Substitutions in a minibinder against a Streptomyces nucleic acid-binding protein

The starting design is an 80-residue helical minibinder that lays its second and third helices against a mostly helical site on a Streptomyces nucleic acid-binding protein.

Target: MAATYDFPSDLLAGQEELRQVQAELSVLLKRLPWSVEPLDGFSDDTGWRLVERPASPGWTDDEQAEVEKLRRREHELVVFVSTHRYWGELTGVDRVQARARLKHAHGAAPSPGGTEPSS

Starting binder: MSKEEKIEELMRLIRELRRFYLKMAEGGKLSEQEKVEFLELFDKAIKLLKELKEVASEGEEKFYHYLERIIIRYFKFYIQ

Predicted starting complex, target first:
């Protein structure tokens, strides 16, 4: 039986923030040098092919701190989402389905306050 | 269950979760039955971990936090 899952709003919000934190981490990590520690580059041309690796300046203290901040927040959100009491209401295949549905759910439910017209 | 028995069971559950994690990390896909099993193992591990943390001494808190990070790492692969 395919069930409709009525996710609590805090669970939806947590999942949405988790997606945002993971996206921010991905963007940040792609901009950072390939190594955290400074490393010398090298170039080796043995006549068969050029082999080279650019030097890496490493990450600054601020960059390391920002990555660590995002990773700590990610951990907190994964814990919150994964251990939410809502999951205790489901078992077996229903829980597999519900978690998969949450993964793709949007956090935007119809807003009761900000966009609701006066009666 | 005694505290020592809970720790032993938690470590066993973590080893089982690791098998699924490695399969997913290598690009494999979990069957529907494997997903059910993975989530059951995860729930049991988290429950035991919560129980242990409630009675943790100051020295034990760091160890339980370390185990939590491992379990959560495996779960992150599942939900990606």
């Amino acid at each position: 039986m395919a069930a409709t899952y009525d996710f609590p709003s805090d669970l939806l919000a947590g999942q949405e923030e988790l997606r945002q934190v993971q996206a921010e981490l991905s963007v940040l990590l792609k901009r950072l040098p390939w190594s955290v520690e400074p490393l010398d580059g090298f170039s080796d041309d043995t006549g068969w092919r050029l082999v080279e690796r650019p030097a890496s300046p490493g990450w600054t203290d601020d960059e390391q701190a920002e990555v660590e901040k995002l990773r700590r927040r990610e951990h907190e959100l994964v814990v919150f989402v994964s251990t939410h009491r809502y999951w205790g209401e489901l078992t077996g295949v229903d829980r597999v389905q519900a978690r998969a549905r949450l993964k793709h759910a949007h956090g935007a439910a119809p807003s009761p306050g900000g966009t609701e017209p006066s009666s | 269950m005694s505290k020592e028995e809970k720790i032993e069971e938690l470590m066993r559950l973590i080893r089982e979760l690791r098998r699924f994690y490695l399969k997913m990390a290598e690009g494999g896909k979990l069957s529907e039955q494997e997903k059910v099993e993975f989530l059951e193992l995860f729930d049991k591990a988290i429950k035991l971990l919560k129980e242990l943390k409630e009675v943790a001494s100051e020295g034990e808190e760091k160890f339980y936090h370390y185990l939590e990070r491992i379990i959560i790492r495996y779960f992150k692969f599942y939900i990606q």

On the binder's helix 2, Lys35, Val36 and Leu39 gather around target Val96, Asp43 pairs with target Arg95 and Arg99, and Phe42 and Ile46 rest on target Ser82 and Thr83. Helix 3 covers target Glu74, His75, Val78 and Val79.

All structures and binding outcomes here come from computation, not measurement. Each step alters the binder and is compared with the reference, the best design so far.

With Glu40Asn + Ile46Val, predicted binding is on par with the reference. Asn40 hydrogen-bonds to target Arg95, which the glutamate only grazed, and the smaller Val46 still reaches target Thr83. Binder Arg69 loses target His75, so gains and losses may cancel. Neither substitution is kept.

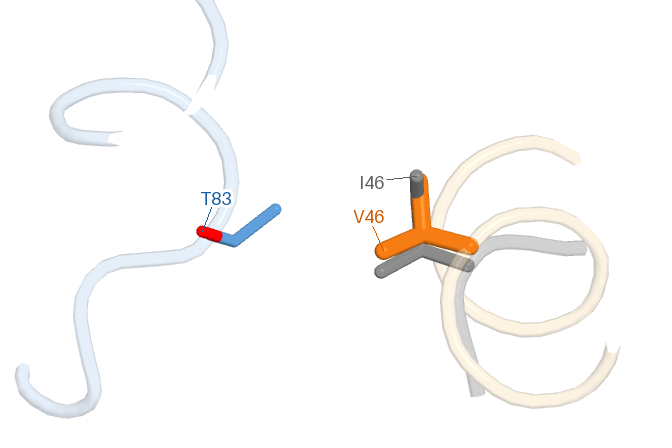
Ile46Val beside target Thr83, with the old side chain gray, the new one orange and target residues blue. Throughout, dashed lines are the polar contacts of just the one model drawn; the text counts only contacts that most of the models share.

Carrying Leu10Ala + Lys76Ile, the binder is predicted to attach more firmly. Position 10, on helix 1, has no lasting target contact either way. Ile76 gives up lysine's salt bridge to target Glu74 but still packs there and on target Val78, while binder His65 and Phe75 gain packing. A nonpolar neighbor plausibly suits that valine, though the substitutions are not separated. This becomes the reference.

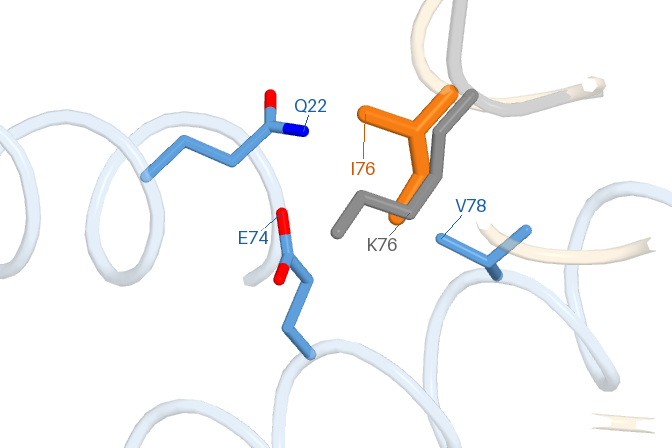
Lys76Ile with target Gln22, Glu74 and Val78.

In the Glu32Leu + Ile46Met variant, modelled recognition of the target is better. Glu32 touched only target Val93, whereas leucine also covers target Val96. Met46 keeps target Thr83 and extends to target Val79. Both probably bury more hydrophobic surface, and both are carried forward.

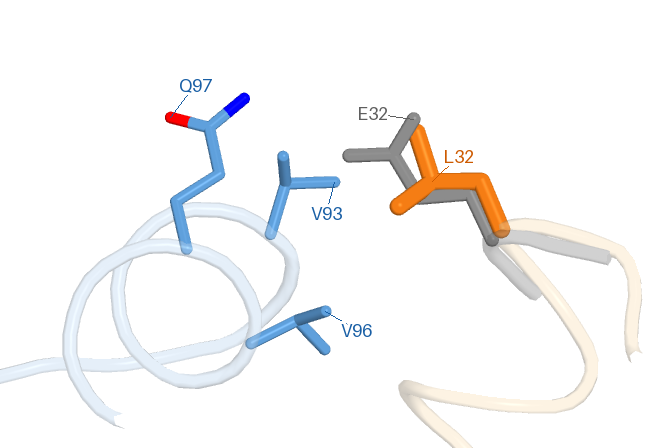
Glu32Leu with target Val93, Val96 and Gln97.

Once Leu32Trp + Ile72Met is introduced, the predicted interaction weakens sharply. Trp32 loses target Val96. Met72 keeps isoleucine's partners, but binder Met46 and Phe75 come off target Val79 and Val78, respectively. The new shapes may disturb the close fit over these valines. The reference stays.

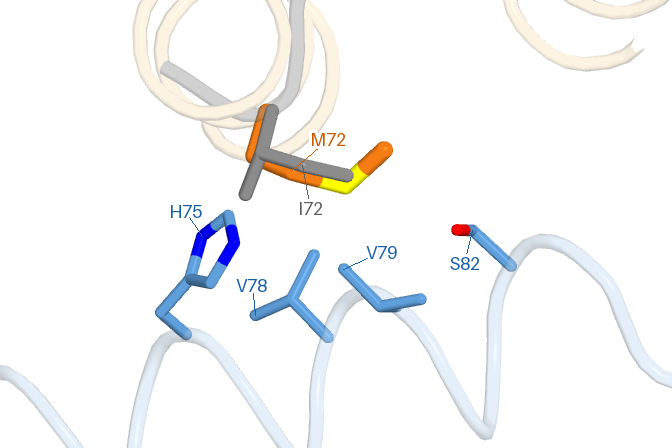
Ile72Met with target His75, Val78, Val79 and Ser82.

Assuming the binder acquires Glu40Asp + Phe42Tyr + Ile72Val + Phe77Lys, the complex is expected to be more stable. Asp40 turns a glancing contact with target Arg95 into a salt bridge, and Tyr42 adds a hydrogen bond to target Ser82 while keeping the ring's packing. Val72 retains target His75 and Val78 but lets go of Val79, and position 77 stays off the interface. The polar bonds may help, but no substitution is isolated. All four enter the reference.

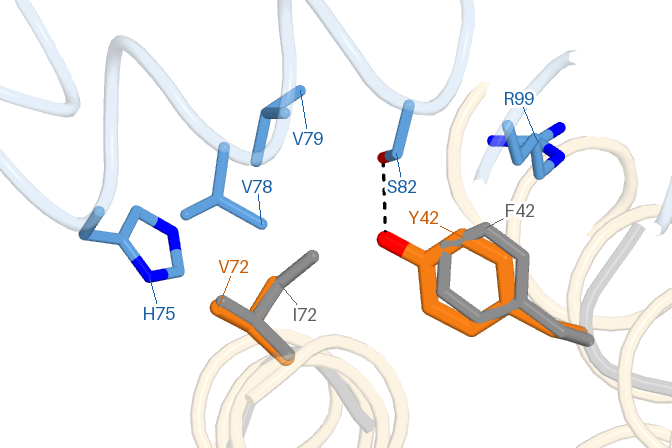
Ile72Val and Phe42Tyr with target His75, Val78, Val79, Ser82 and Arg99.

Glu68Pro + Phe75Trp + Ile76Ala + Tyr78His appears highly detrimental to predicted binding. No reliable pose emerges, so the new contacts are unknown. Proline cannot replace Glu68's hydrogen bond to target His75 and may distort helix 3, while alanine offers target Val78 less surface than isoleucine. The set is dropped.

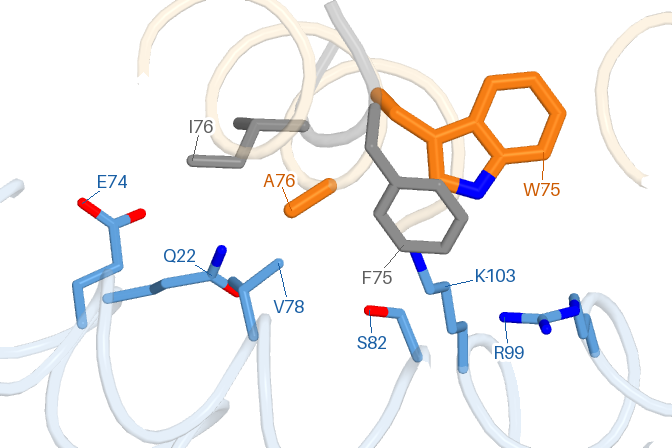
Phe75Trp and Ile76Ala with target Glu74, Val78, Ser82 and Arg99.

After Asp43Asn + Phe75Tyr, computed binding matches the reference. Neutral Asn43 loses the salt bridges to target Arg95 and Arg99. Tyr75 preserves the packing on target Val78 and Ser82 and hydrogen-bonds to target Arg99, possibly compensating. The reference is unchanged.

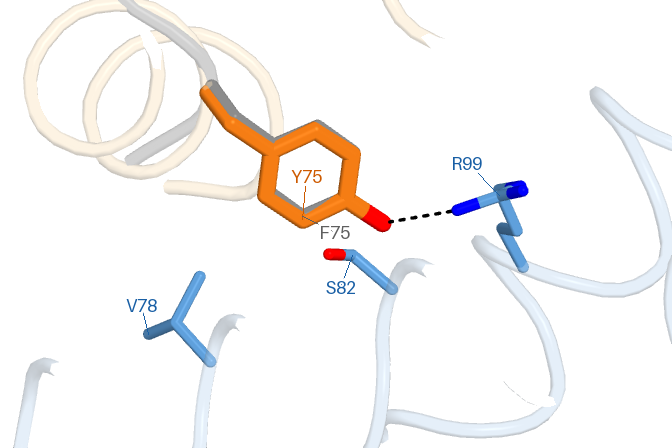
Phe75Tyr with target Val78, Ser82 and Arg99.

Carrying Asp40Ser + Asp43Glu, the binder is predicted to hold on about as firmly. Ser40 loses target Arg95, but the longer Glu43 packs against it and maintains the salt bridges to both arginines. One well-placed acid may be enough here. The pair is not adopted.

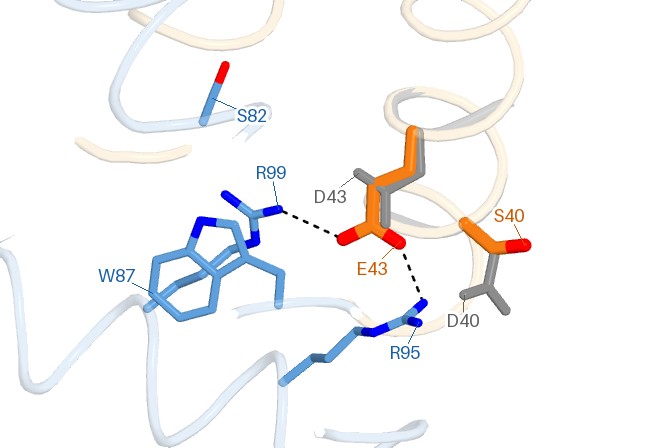
Asp43Glu and Asp40Ser with target Ser82, Arg95 and Arg99.

In the Tyr42Pro + Tyr78Phe variant, predicted recognition is much poorer, and the reference stands. Pro42 abandons target Ser82, while position 78 only brushes the target with either ring. Binder Asp43 also loses target Arg99, and binder Ile79 loses its backbone hydrogen bond to target Lys103. Such scattered losses would fit a proline distorting helix 2.

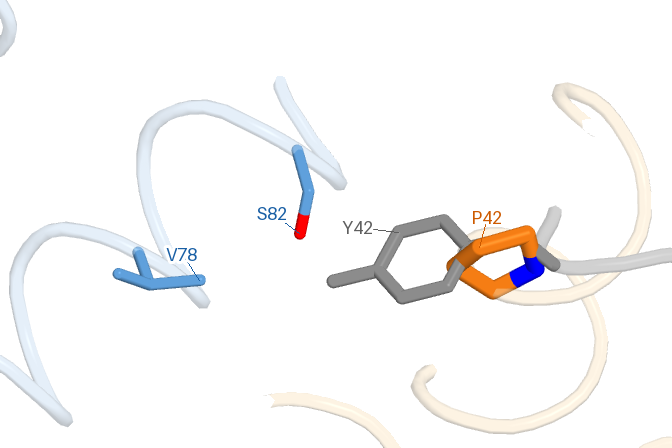
Tyr42Pro with target Val78 and Ser82.

Once Val72Leu + Phe75Gln + Ile76Tyr + Tyr78Val is in place, the modelled interaction weakens greatly. Leu72 loses target His75, Gln75 leaves target Val78 and Ser82, and Tyr76 moves from target Glu74 and Val78 to Lys103. The binder's Val78 makes no lasting contact. The pose shifts, probably because helix 3 loses much of its hydrophobic face. Nothing is kept.

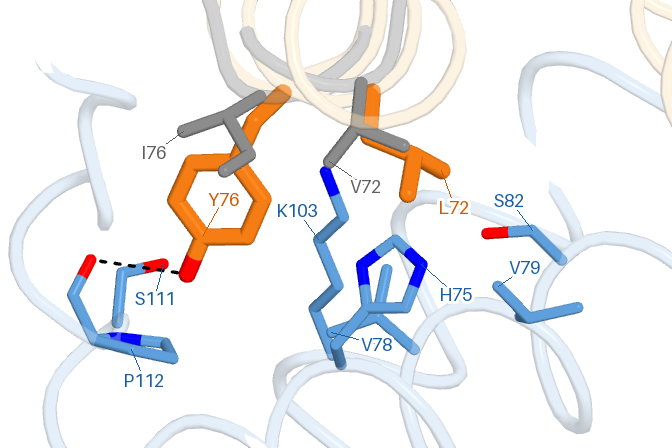
Ile76Tyr and Val72Leu with target His75, Val78 and Lys103, the old binder overlaid on the new pose.

If the binder acquires Leu39Glu + Asp40Thr, the complex is expected to be about as stable as before. Thr40 forfeits the salt bridge to target Arg95. Glu39 also leaves that residue, but still packs on target Val96 and Arg99 and pairs with the latter's charge. One ion pair seems to replace another, and the reference remains.

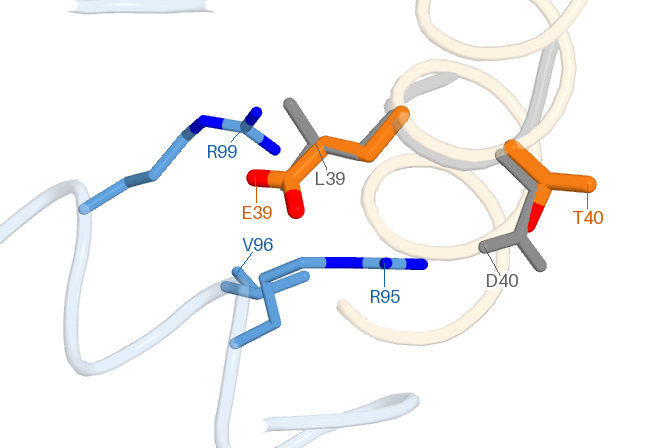
Leu39Glu and Asp40Thr with target Arg95, Val96 and Arg99.

Lys35Tyr + Tyr78Phe appears detrimental to predicted binding and is discarded. Tyr35 packs on target Val96 just as lysine did, and position 78 loses only a faint touch on the same valine. These contacts do little to explain the decline.

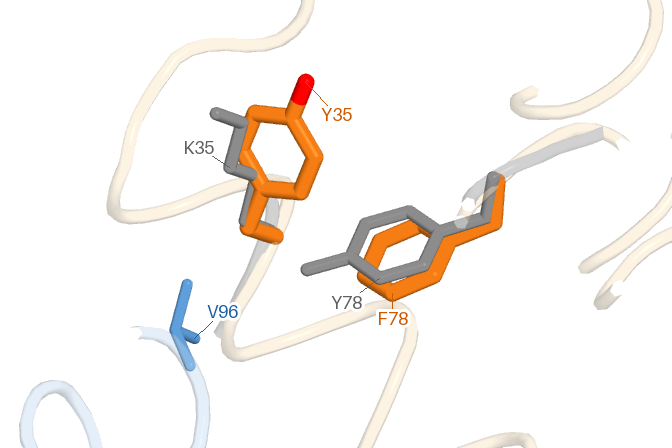
Lys35Tyr and Tyr78Phe with target Val96.

With Phe75Trp + Tyr78Phe, computed binding is level with the reference, which stays. Trp75 keeps target Val78 and Ser82 and also reaches target Arg99, so there is room for a larger ring. Phe78 again lacks lasting contact. Its apparent tolerance here points to Lys35Tyr as the likelier problem in the previous step.

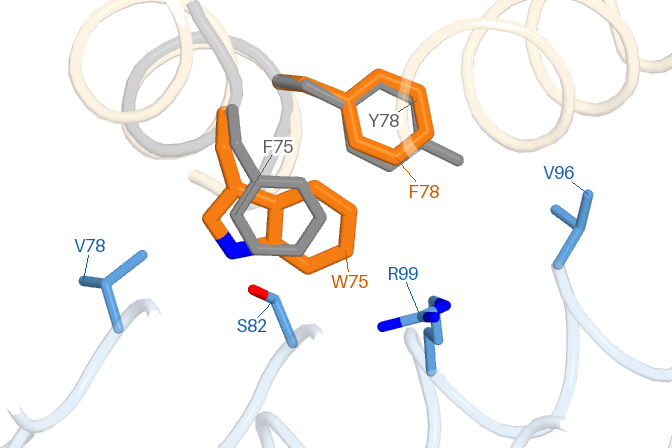
Phe75Trp and Tyr78Phe with target Val78, Ser82, Val96 and Arg99.

Carrying Val36Ile + Glu68Asn + Val72Ile + Tyr78His, the binder is predicted to attach far less firmly. Ile36 keeps target Gly92, Val93 and Val96, Ile72 regains target Val79, and His78 has no lasting contact. The shorter Asn68 loses its hydrogen bond and packing at target His75, and binder Arg69 comes off it too. That makes position 68 a suspect, though not an isolated one. The set is rejected.

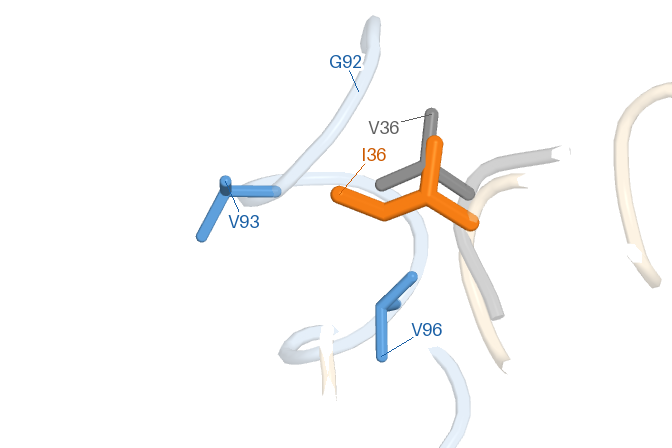
Val36Ile with target Gly92, Val93 and Val96.

In the Lys35Leu + Tyr42Ile variant, modelled recognition is much poorer. Leu35 still meets target Val96, but Ile42 loses both packing and the hydrogen bond at target Ser82. A short, branched side chain apparently cannot span the gap as a ring does. The reference holds.

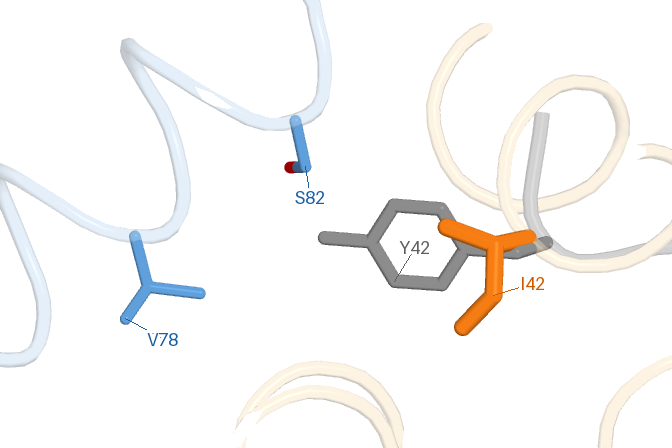
Tyr42Ile with target Val78 and Ser82.

Once Leu39Phe + Arg69Pro is introduced, the predicted interaction weakens markedly. Phe39 keeps target Val96 and Arg99 but loses Arg95. Pro69 still touches target His75, although binder His65, a turn away, no longer does. Proline cannot donate a backbone hydrogen bond and may unsettle helix 3. Neither is retained.

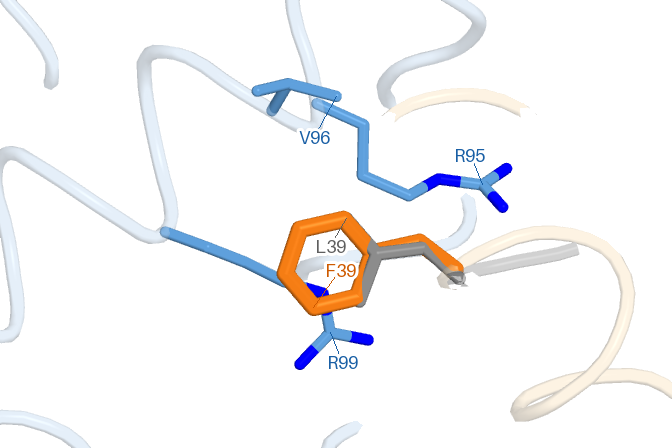
Leu39Phe with target Arg95, Val96 and Arg99.

Should the binder acquire Leu32Met + Lys35Val, the complex is expected to be less stable. Both positions keep their partners, yet neighboring binder Val36 loses target Val93 and Val96. This cluster seems to depend on shape as well as hydrophobicity. The reference is kept.

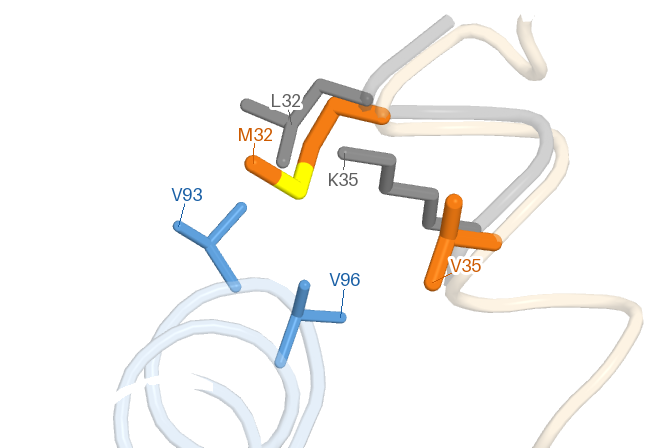
Leu32Met and Lys35Val with target Val93 and Val96.

Leu39Asn + Tyr42Val appears detrimental to computed binding and is not kept. Asn39 trades leucine's broad packing for a hydrogen bond to target Arg99, Val42 falls short of target Ser82, and binder Leu32 slips off target Val96. The new bond probably cannot repay so much lost packing.

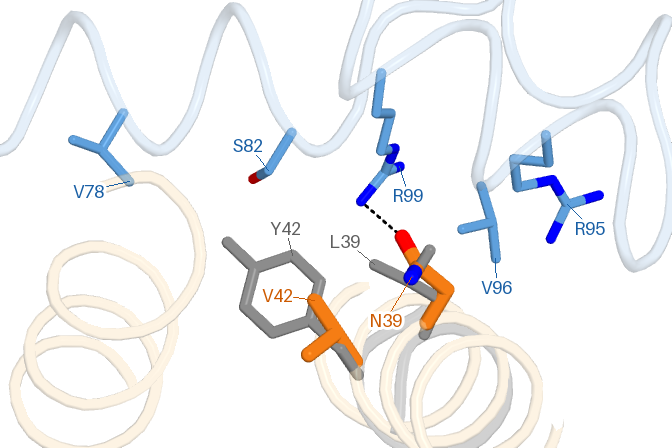
Leu39Asn and Tyr42Val with target Ser82, Arg95, Val96 and Arg99.

The best design overall comes from the fifth step and carries Leu10Ala + Glu32Leu + Glu40Asp + Phe42Tyr + Ile46Met + Ile72Val + Lys76Ile + Phe77Lys. It is predicted to bind far better than the start, with a confidently modelled interface.

Final binder: MSKEEKIEEAMRLIRELRRFYLKMAEGGKLSLQEKVEFLDLYDKAMKLLKELKEVASEGEEKFYHYLERIIVRYFIKYIQ

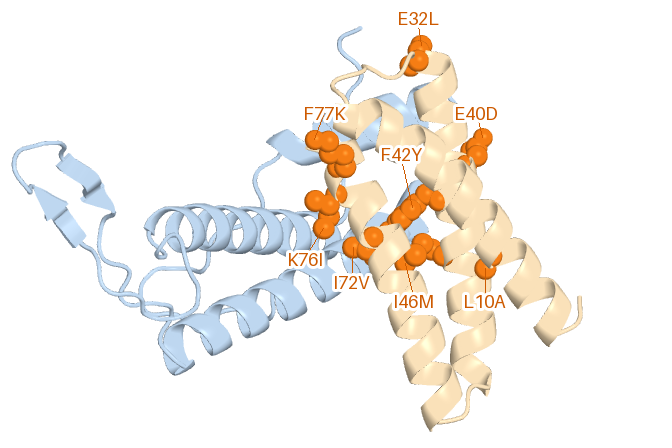
The final complex, with the target pale blue, the binder pale orange and side chains that differ from the start as orange spheres.

Since substitutions came in groups, preferences at single positions are inferences. The predictions favor fitted nonpolar cover for the target's valines: binder Leu32 and Val36 over target Val93 and Val96, Met46 at target Val79, and Val72 and Ile76 at target Val78. They favor aromatic rings at binder positions 42 and 75, facing target Ser82, with tyrosine at 42 and phenylalanine, tyrosine or tryptophan at 75. Binder Glu68 seems worth keeping for target His75, as does Lys35, since every variant replacing it fares worse.

Near target Arg95 and Arg99, the predictions favor acidic side chains but allow them to move among binder positions 39, 40 and 43, with 39 suiting leucine or glutamate. Avoid proline in the interface helices, short aliphatic residues at 42, loss of the ring at 75, and extra bulk that loosens the packing over the valines.